The target is a transketolase-like TK C-terminal-containing protein from Mesomycoplasma ovipneumoniae.

Target sequence: MDSAYYIYKTELAKINILASGSEVGLAKKLIDKLAQNQIFANLISVPILQNLVENSLLIKKLELQKLPIFAIEASNDPLWFKLATVQKFSGHFASGFGESAPGDIVYELKGFNVDYLFEKVLKFLENK

Starting nanobody, numbered sequentially along the chain: QVQLVESVGGLVQPGDSLRLSCAASGPKVRIYGMAWFRQVPGKEREFVSHISSSGSTEYADSVEGRFTISRDSAKRTVYLQMNTLAPEDTAAYYCAASLGYFDDGSDSTFYSSWGQGTLVTVSS

The predicted pose of the binder on its target:
Amino acid sequence: MDSAYYIYKTELAKINILASGSEVGLAKKLIDKLAQNQIFANLISVPILQNLVENSLLIKKLELQKLPIFAIEASNDPLWFKLATVQKFSGHFASGFGESAPGDIVYELKGFNVDYLFEKVLKFLENK
Amino acid sequence: QVQLVESVGGLVQPGDSLRLSCAASGPKVRIYGMAWFRQVPGKEREFVSHISSSGSTEYADSVEGRFTISRDSAKRTVYLQMNTLAPEDTAAYYCAASLGYFDDGSDSTFYSSWGQGTLVTVSS
């Protein structure tokens, strides 16, 4: 099993959305909402983040250097930010540095919902 | 934006056959796959069949062996040949198209274009 792989890939993509674990389901809904607004995105599952960020051949195979990267994970793993050396990078994580992961009720209040993520992606794409 | 238009459905008897078509119009973007879904009022929409741009096909268990999906790439049209129709096949049938690649044709999340639906009624 690859450490990262495409779940959805389109030639129309303007952004790569990366998600791990339980956030893959959320990212699928985000892709759907983006497409309804004529913003197309690739979706890449990242089961093993460390193996992705340490593997320049995989990064190149997935062409992560070609489009802005937006990552979603309900954790505070700083390894995600290694992808900022590859391409314009942002994301939504359970906490900034130093925060604990939220509980279930707090999950959606902390922005792990489609409407909030959609707006954050739009703002990210507007920033050059 | 890709628009999808299904053919007129119909009222048929059990055991009859019916052929649906769905034509895509609009911008000349690549369509990676087309599918049929159906919905009975009060129930969730369910997968019927998918055909990829390479010609690979998928079928729901409930229709496998009775329904055949095919395509005419020159006309950007997908067809559903429905044989041995039964009352349980009564539903609104929806055509869908994807502008990207994904493995599971039954996953409705990745279809960006949908037809308006066409009613097929199999009398009981």
């Amino acid at each position: 099993m690859d450490s990262a792989y495409y779940i959805y890939k389109t030639e129309l993509a303007k952004i790569n959305i990366l998600a791990s674990g339980s956030e893959v389901g959320l990212a699928k809904k985000l892709i759907d909402k983006l497409a309804q607004n004529q913003i197309f995105a690739n979706l890449i599952s990242v089961p093993i983040l460390q193996n992705l960020v340490e593997n320049s051949l995989l990064i190149k195979k997935l062409e992560l250097q070609k489009l802005p990267i937006f990552a979603i994970e309900a954790s505070n793993d700083p390894l995600w930010f290694k992808l900022a050396t590859v391409q314009k990078f942002s994301g939504h994580f359970a906490s900034g540095f130093g925060e604990s992961a939220p509980g279930d009720i707090v999950y959606e209040l902390k922005g792990f919902n489609v409407d909030y993520l959609f707006e954050k992606v739009l703002k990210f794409l507007e920033n050059k | 934006q890709v628009q999808l238009v299904e053919s007129v459905g119909g009222l048929v008897q059990p055991g009859d056959s019916l052929r649906l078509s769905c034509a895509a119009s609009g911008p000349k973007v690549r369509i990676y796959g087309m599918a049929w879904f159906r919905q009975v009022p009060g129930k969730e929409r369910e997968f019927v069949s998918h055909i990829s741009s390479s010609g690979s096909t998928e079928y729901a268990d409930s229709v496998e062996g009775r329904f055949t999906i095919s395509r005419d790439s020159a006309k950007r049209t997908v067809y559903l040949q429905m044989n041995t129709l039964a009352p349980e096949d009564t539903a609104a049938y929806y055509c869908a198209a994807s502008l990207g690649y994904f493995d599971d044709g039954s996953d409705s999340t990745f279809y960006s274009s949908w037809g308006q639906g066409t009613l097929v009624t199999v009398s009981s």

All structures are predicted, and every verdict on binding rests on scoring their interfaces rather than on measurement.

## Candidate 1: S98Y+G100I

With S98Y+G100I in CDR3, the modelled interface deteriorates sharply from the starting design. Originally, S98 grazes target Y8 and the G100 backbone hydrogen-bonds to it; the candidate has no reliable pose. Two bulky side chains may crowd this close approach, although their effects cannot be separated.

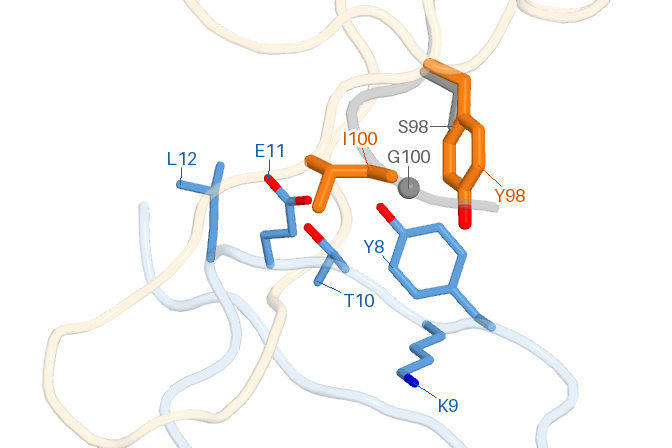
S98Y+G100I is overlaid on the earlier pose, with old side chains gray, new ones orange and target residues Y8 to L12 blue. The close-ups each come from a single predicted structure, whose polar contacts are dashed; the description keeps to bonds found in a majority of the models.

## Candidate 2: F102N

The CDR3 substitution F102N scores below the starting design. F102 rests against target Y8, whereas the asparagine variant cannot be placed confidently. A small amide probably cannot replace the contact between two aromatic residues.

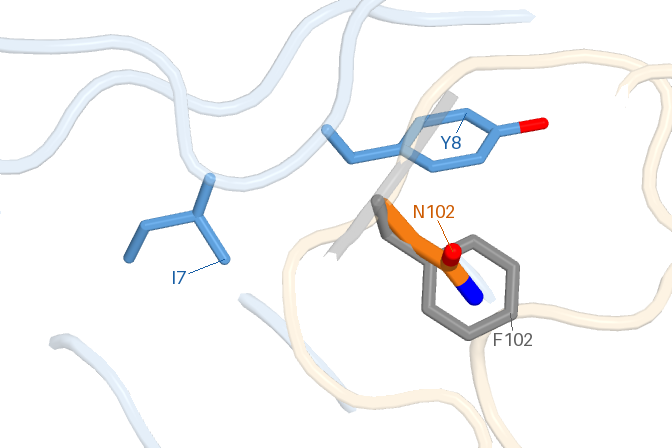
F102N is shown beside target I7 and Y8.

## Candidate 3: T109I

T109I, also in CDR3, makes the modelled interaction much weaker. T109 only brushes K28 and D32 on a target helix, and with isoleucine the binding position becomes uncertain. Such marginal contacts do not explain so large a loss.

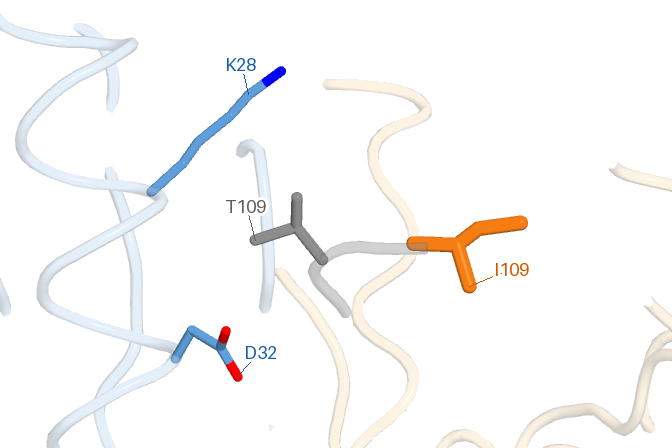
T109I is overlaid on the earlier pose near target K28 and D32.

## Candidate 4: Y32F+L99I

Y32F+L99I scores far below the starting design. In CDR1, Y32 lies against target E11 and hydrogen-bonds to it; in CDR3, L99 contacts target L12 and F40 while its backbone bonds to T10. No dependable pose remains. Phenylalanine lacks the hydroxyl and isoleucine branches closer to the backbone, so either could be responsible.

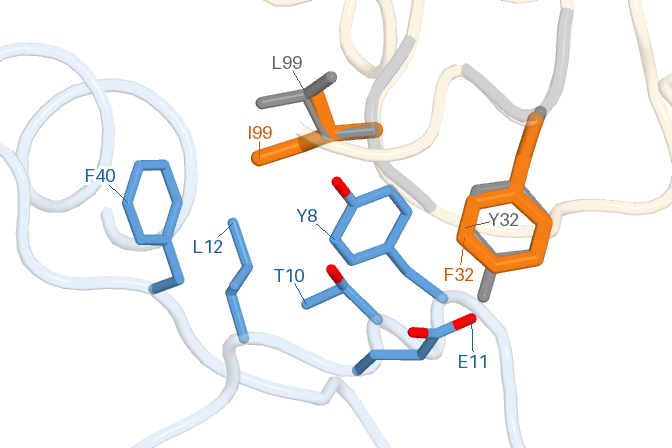
Y32F+L99I is shown with target T10, E11, L12 and F40.

## Candidate 5: S98T+T109S

The modelled interface is essentially unchanged by S98T+T109S, and the starting design remains the running best. Both before and after, binder position 98 grazes target Y8 and position 109 grazes target K28 and D32. Exchanging small hydroxyl side chains apparently matters little at these peripheral contacts.

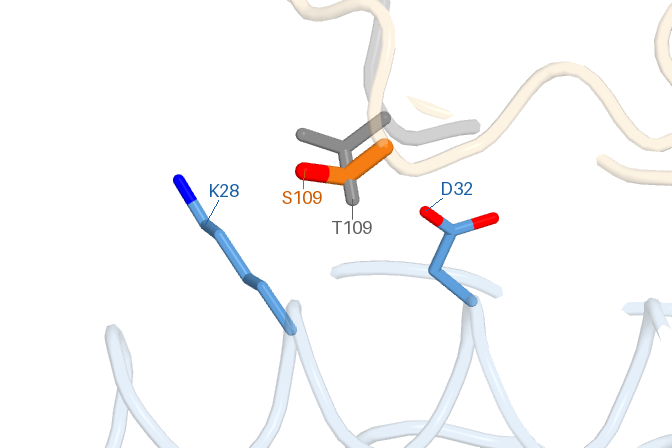
T109S is shown beside target K28 and D32.

## Candidate 6: T109R+F110Y

Under T109R+F110Y, the modelled interaction weakens greatly. Binder F110 sits against target I7, Y8 and K28, next to the lightly engaged T109, but the candidate yields no trustworthy pose. An added hydroxyl may suit that largely nonpolar site poorly, and arginine may be repelled by target K28.

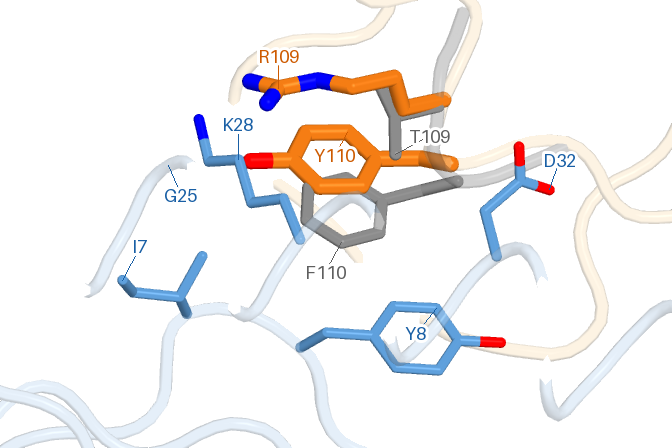
T109R+F110Y is overlaid on the earlier pose near target I7, Y8, K28 and D32.

## Candidate 7: R30Y+Y32R

The CDR1 pair R30Y+Y32R scores well below the running best. Binder R30 lightly touches target E11 and Y32 hydrogen-bonds to it; after the exchange, placement is unreliable. CDR1 retains an arginine and a tyrosine, so their positions seem to matter beyond the overall charge.

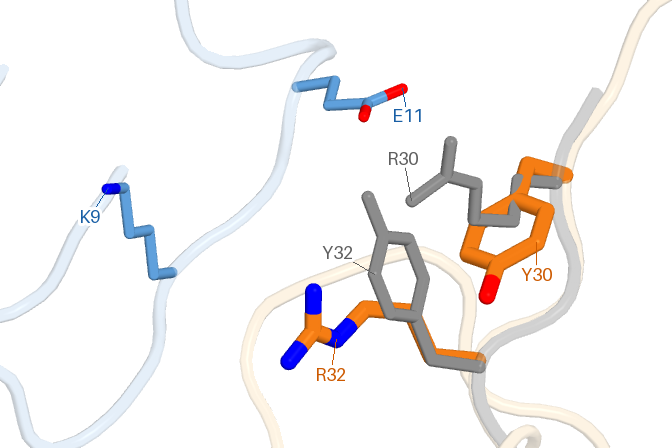
R30Y+Y32R is overlaid on the earlier pose near target K9 and E11.

## Candidate 8: F102N+D103R

With F102N+D103R, the modelled interface improves, and this candidate becomes the running best. N102 only skims target I7 and Y8, giving up the phenylalanine's packing. However, where D103 has no stable contact, R103 lies against target Y5 and I7 and forms a backbone-to-backbone hydrogen bond with I7.

Since F102N alone is unfavorable, the gain appears to come from D103R. Its long side chain can cover the target's strand while its backbone pairs with it.

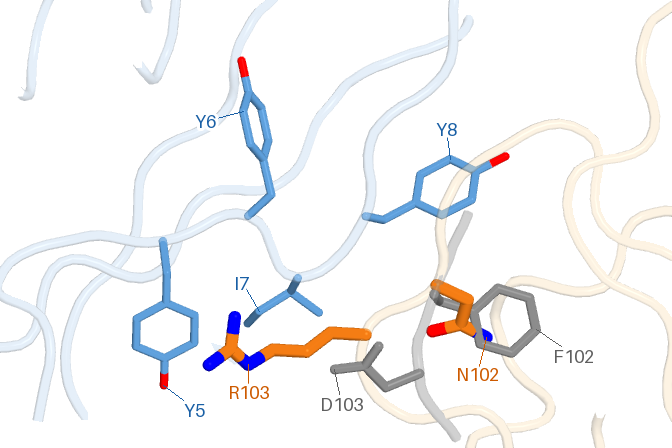
F102N+D103R is shown along target Y5 to Y8.

## Candidate 9: Y101W

Y101W, in CDR3, makes the modelled interaction stronger and is carried forward. Tryptophan keeps the tyrosine's backbone hydrogen bond with target K9 and adds packing against target Y6. Binder R103 also gains a hydrogen bond to the Y6 backbone. The larger ring system plausibly reaches more of the strand and steadies the neighboring loop residues.

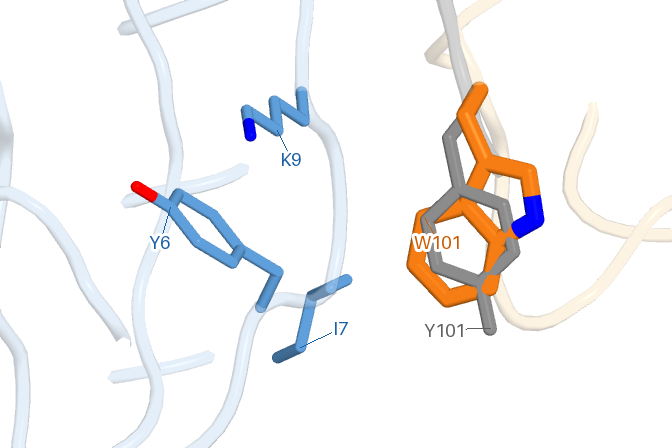
Y101W is shown with target Y6, I7 and K9.

## Candidate 10: G105P+T109I

G105P+T109I scores above the running best and replaces it. Binder position 105 makes no persistent target contact as either glycine or proline. T109, which by now rests on target K28, gives way to an isoleucine that reaches K28, K29 and D32, probably using their aliphatic portions.

T109I alone is unfavorable in the starting design, so its value depends on context. Proline may stiffen CDR3 helpfully, or the earlier substitutions may position the isoleucine better; neither explanation is isolated.

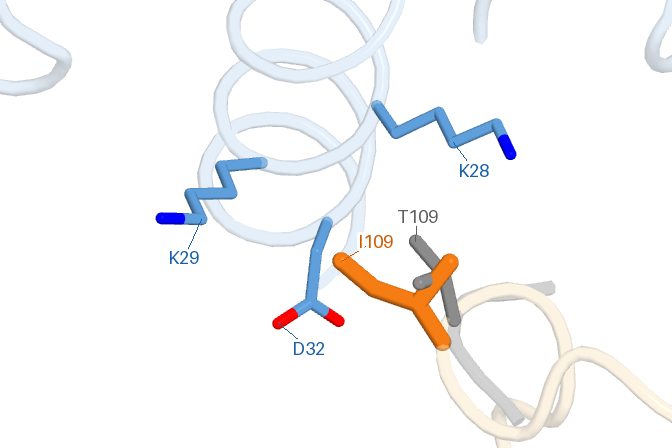
T109I is shown against target K28, K29 and D32.

## Candidate 11: W101L

The modelled interface deteriorates markedly with W101L. Tryptophan packs against target Y6 and bonds to K9 through its backbone, whereas leucine leaves no convincing pose. As both tyrosine and tryptophan are accommodated, a broad aromatic surface seems more important here than hydrophobicity alone.

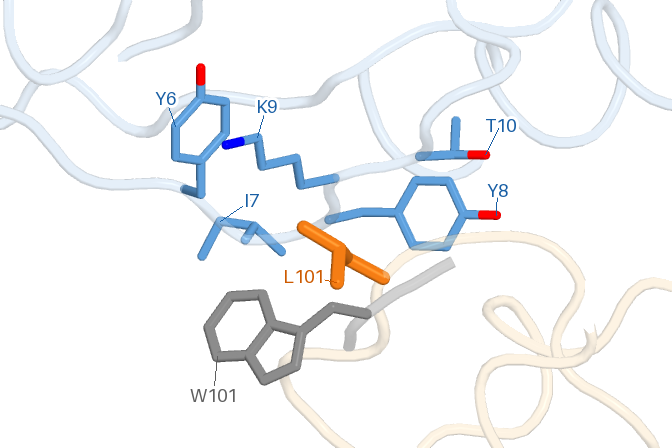
W101L is overlaid on the earlier pose near target Y6 to T10.

## Candidate 12: G100A+F110Y

G100A+F110Y falls far below the running best in score. The two substitutions alter the binder residue whose backbone bonds to target Y8 and the ring that meets target I7, Y8 and K28. Neither addition is large, yet the pose becomes uncertain, suggesting little tolerance at one or both sites.

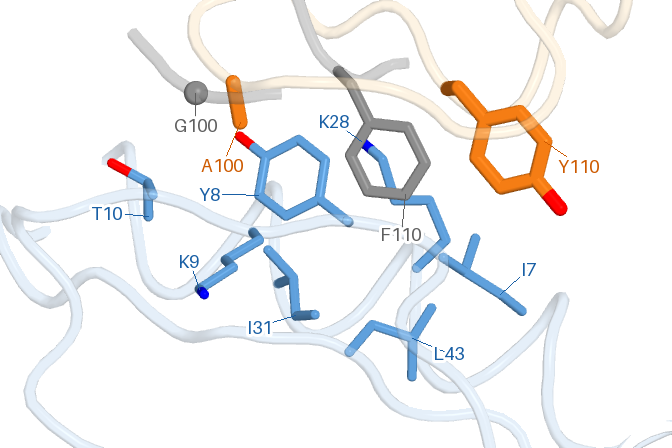
G100A+F110Y is shown with target I7 to T10, K28, I31 and L43.

## Candidate 13: R30Y+F110Y

For R30Y+F110Y, the modelled interaction is much weaker. In the running best, R30 forms a salt bridge with target E11, and Y30 offers no lasting contact in its place. Y110 retains the phenylalanine's contacts with target I7, Y8 and K28, but binder N102 loses the packing it has by now established on target Y8. The lost charge pair is a plausible cause, though the new hydroxyl may contribute.

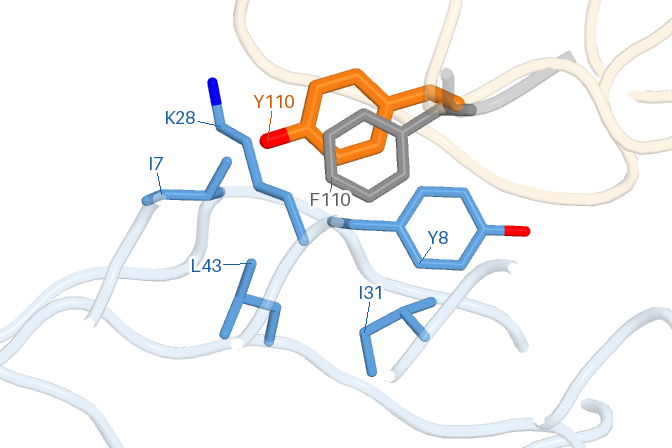
F110Y is shown among target I7, Y8, K28, I31 and L43.

## Candidate 14: G100S+F110S

G100S+F110S causes a large deterioration of the modelled interface, and no pose is predicted with confidence. Serine adds a side chain where binder G100 approaches target Y8, and removes the F110 ring from between the target's strand and helix. Crowding at one site and lost packing at the other could both contribute.

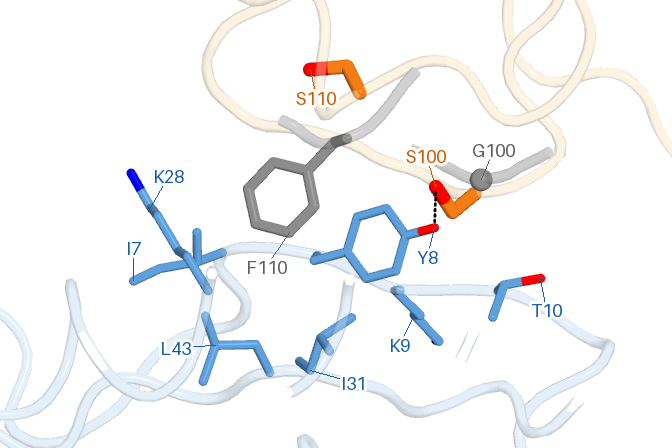
G100S+F110S is shown with target I7 to T10, K28, I31 and L43.

## Candidate 15: L99P+R103Y

L99P+R103Y scores far below the running best. P99 keeps the backbone bond to target T10 but contacts F40 instead of L12. Y103 preserves the backbone bond and packing with target I7, yet loses the arginine's contact with Y5 and its bond to the Y6 backbone.

CDR1 also gains contacts, with V29 meeting target L12 and R30 reaching target Q38 and F40. These evidently do not compensate, perhaps because the hold on the strand is reduced.

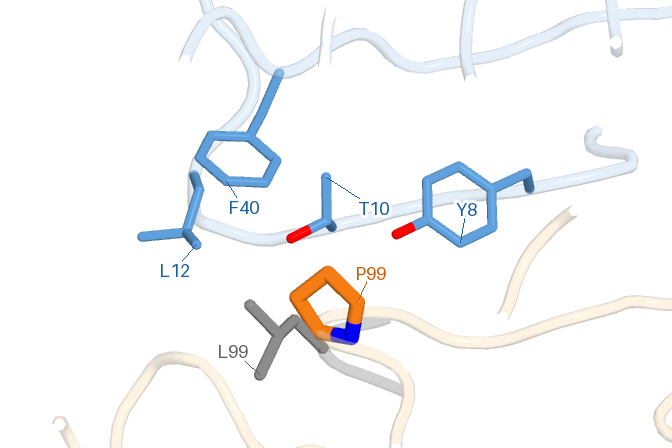
L99P is shown with target Y8, T10, L12 and F40.

## Candidate 16: G100Y+R103W

With G100Y+R103W, the modelled interaction weakens severely and the binder has no reliable placement. Tyrosine may not fit where G100 bonds to target Y8, and tryptophan may be unable to reproduce the reach of R103 across target Y5, Y6 and I7. Their separate effects are unresolved.

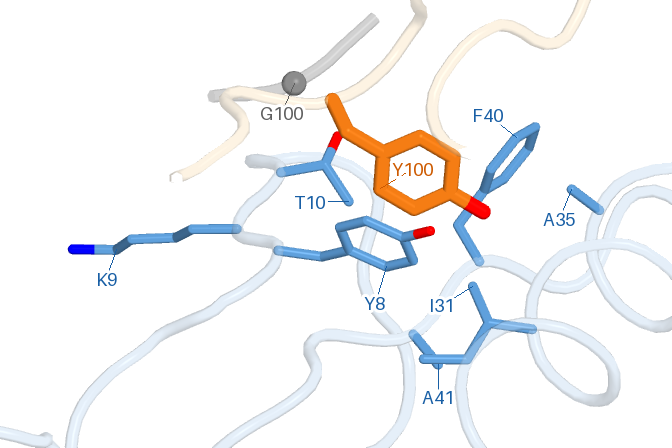
G100Y is shown with target Y8 to T10, I31, A35, F40 and A41.

## The final design and the target's preferences

The overall best is candidate 10, which carries Y101W+F102N+D103R+G105P+T109I. It scores far above the starting design and has a confidently predicted interface.

Final sequence: QVQLVESVGGLVQPGDSLRLSCAASGPKVRIYGMAWFRQVPGKEREFVSHISSSGSTEYADSVEGRFTISRDSAKRTVYLQMNTLAPEDTAAYYCAASLGWNRDPSDSIFYSSWGQGTLVTVSS

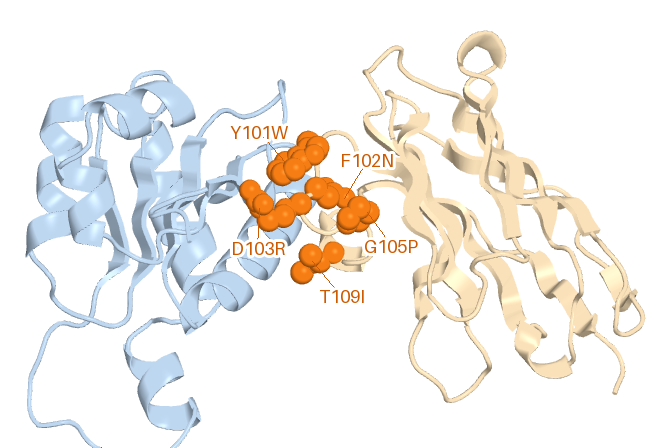
The final complex shows the target in pale blue, the binder in pale orange and the substituted side chains as orange spheres.

The predictions favor a CDR3 that follows the target from Y5 to T10, with backbone hydrogen bonds from binder positions 99, 100, 101 and 103. Along this stretch, they favor a large aromatic at 101 against target Y6 and arginine at 103 across target Y5 to I7. Asparagine at 102 is acceptable alongside that arginine. At the target helix, the best model pairs binder D107 with K28, sets F110 between K28 and the strand, and uses I109, which helps only in a design that also carries P105 and the earlier gains. At the target loop, it places binder L99 on L12 and directs R30 and Y32 toward E11.

The predictions discourage leucine at 101 and introducing N102 or I109 alone into the starting design. They also favor keeping R30, Y32, L99, G100 and F110. Every candidate that replaces one of these scores far lower, although each carries a second substitution, so the evidence for any single position is indirect.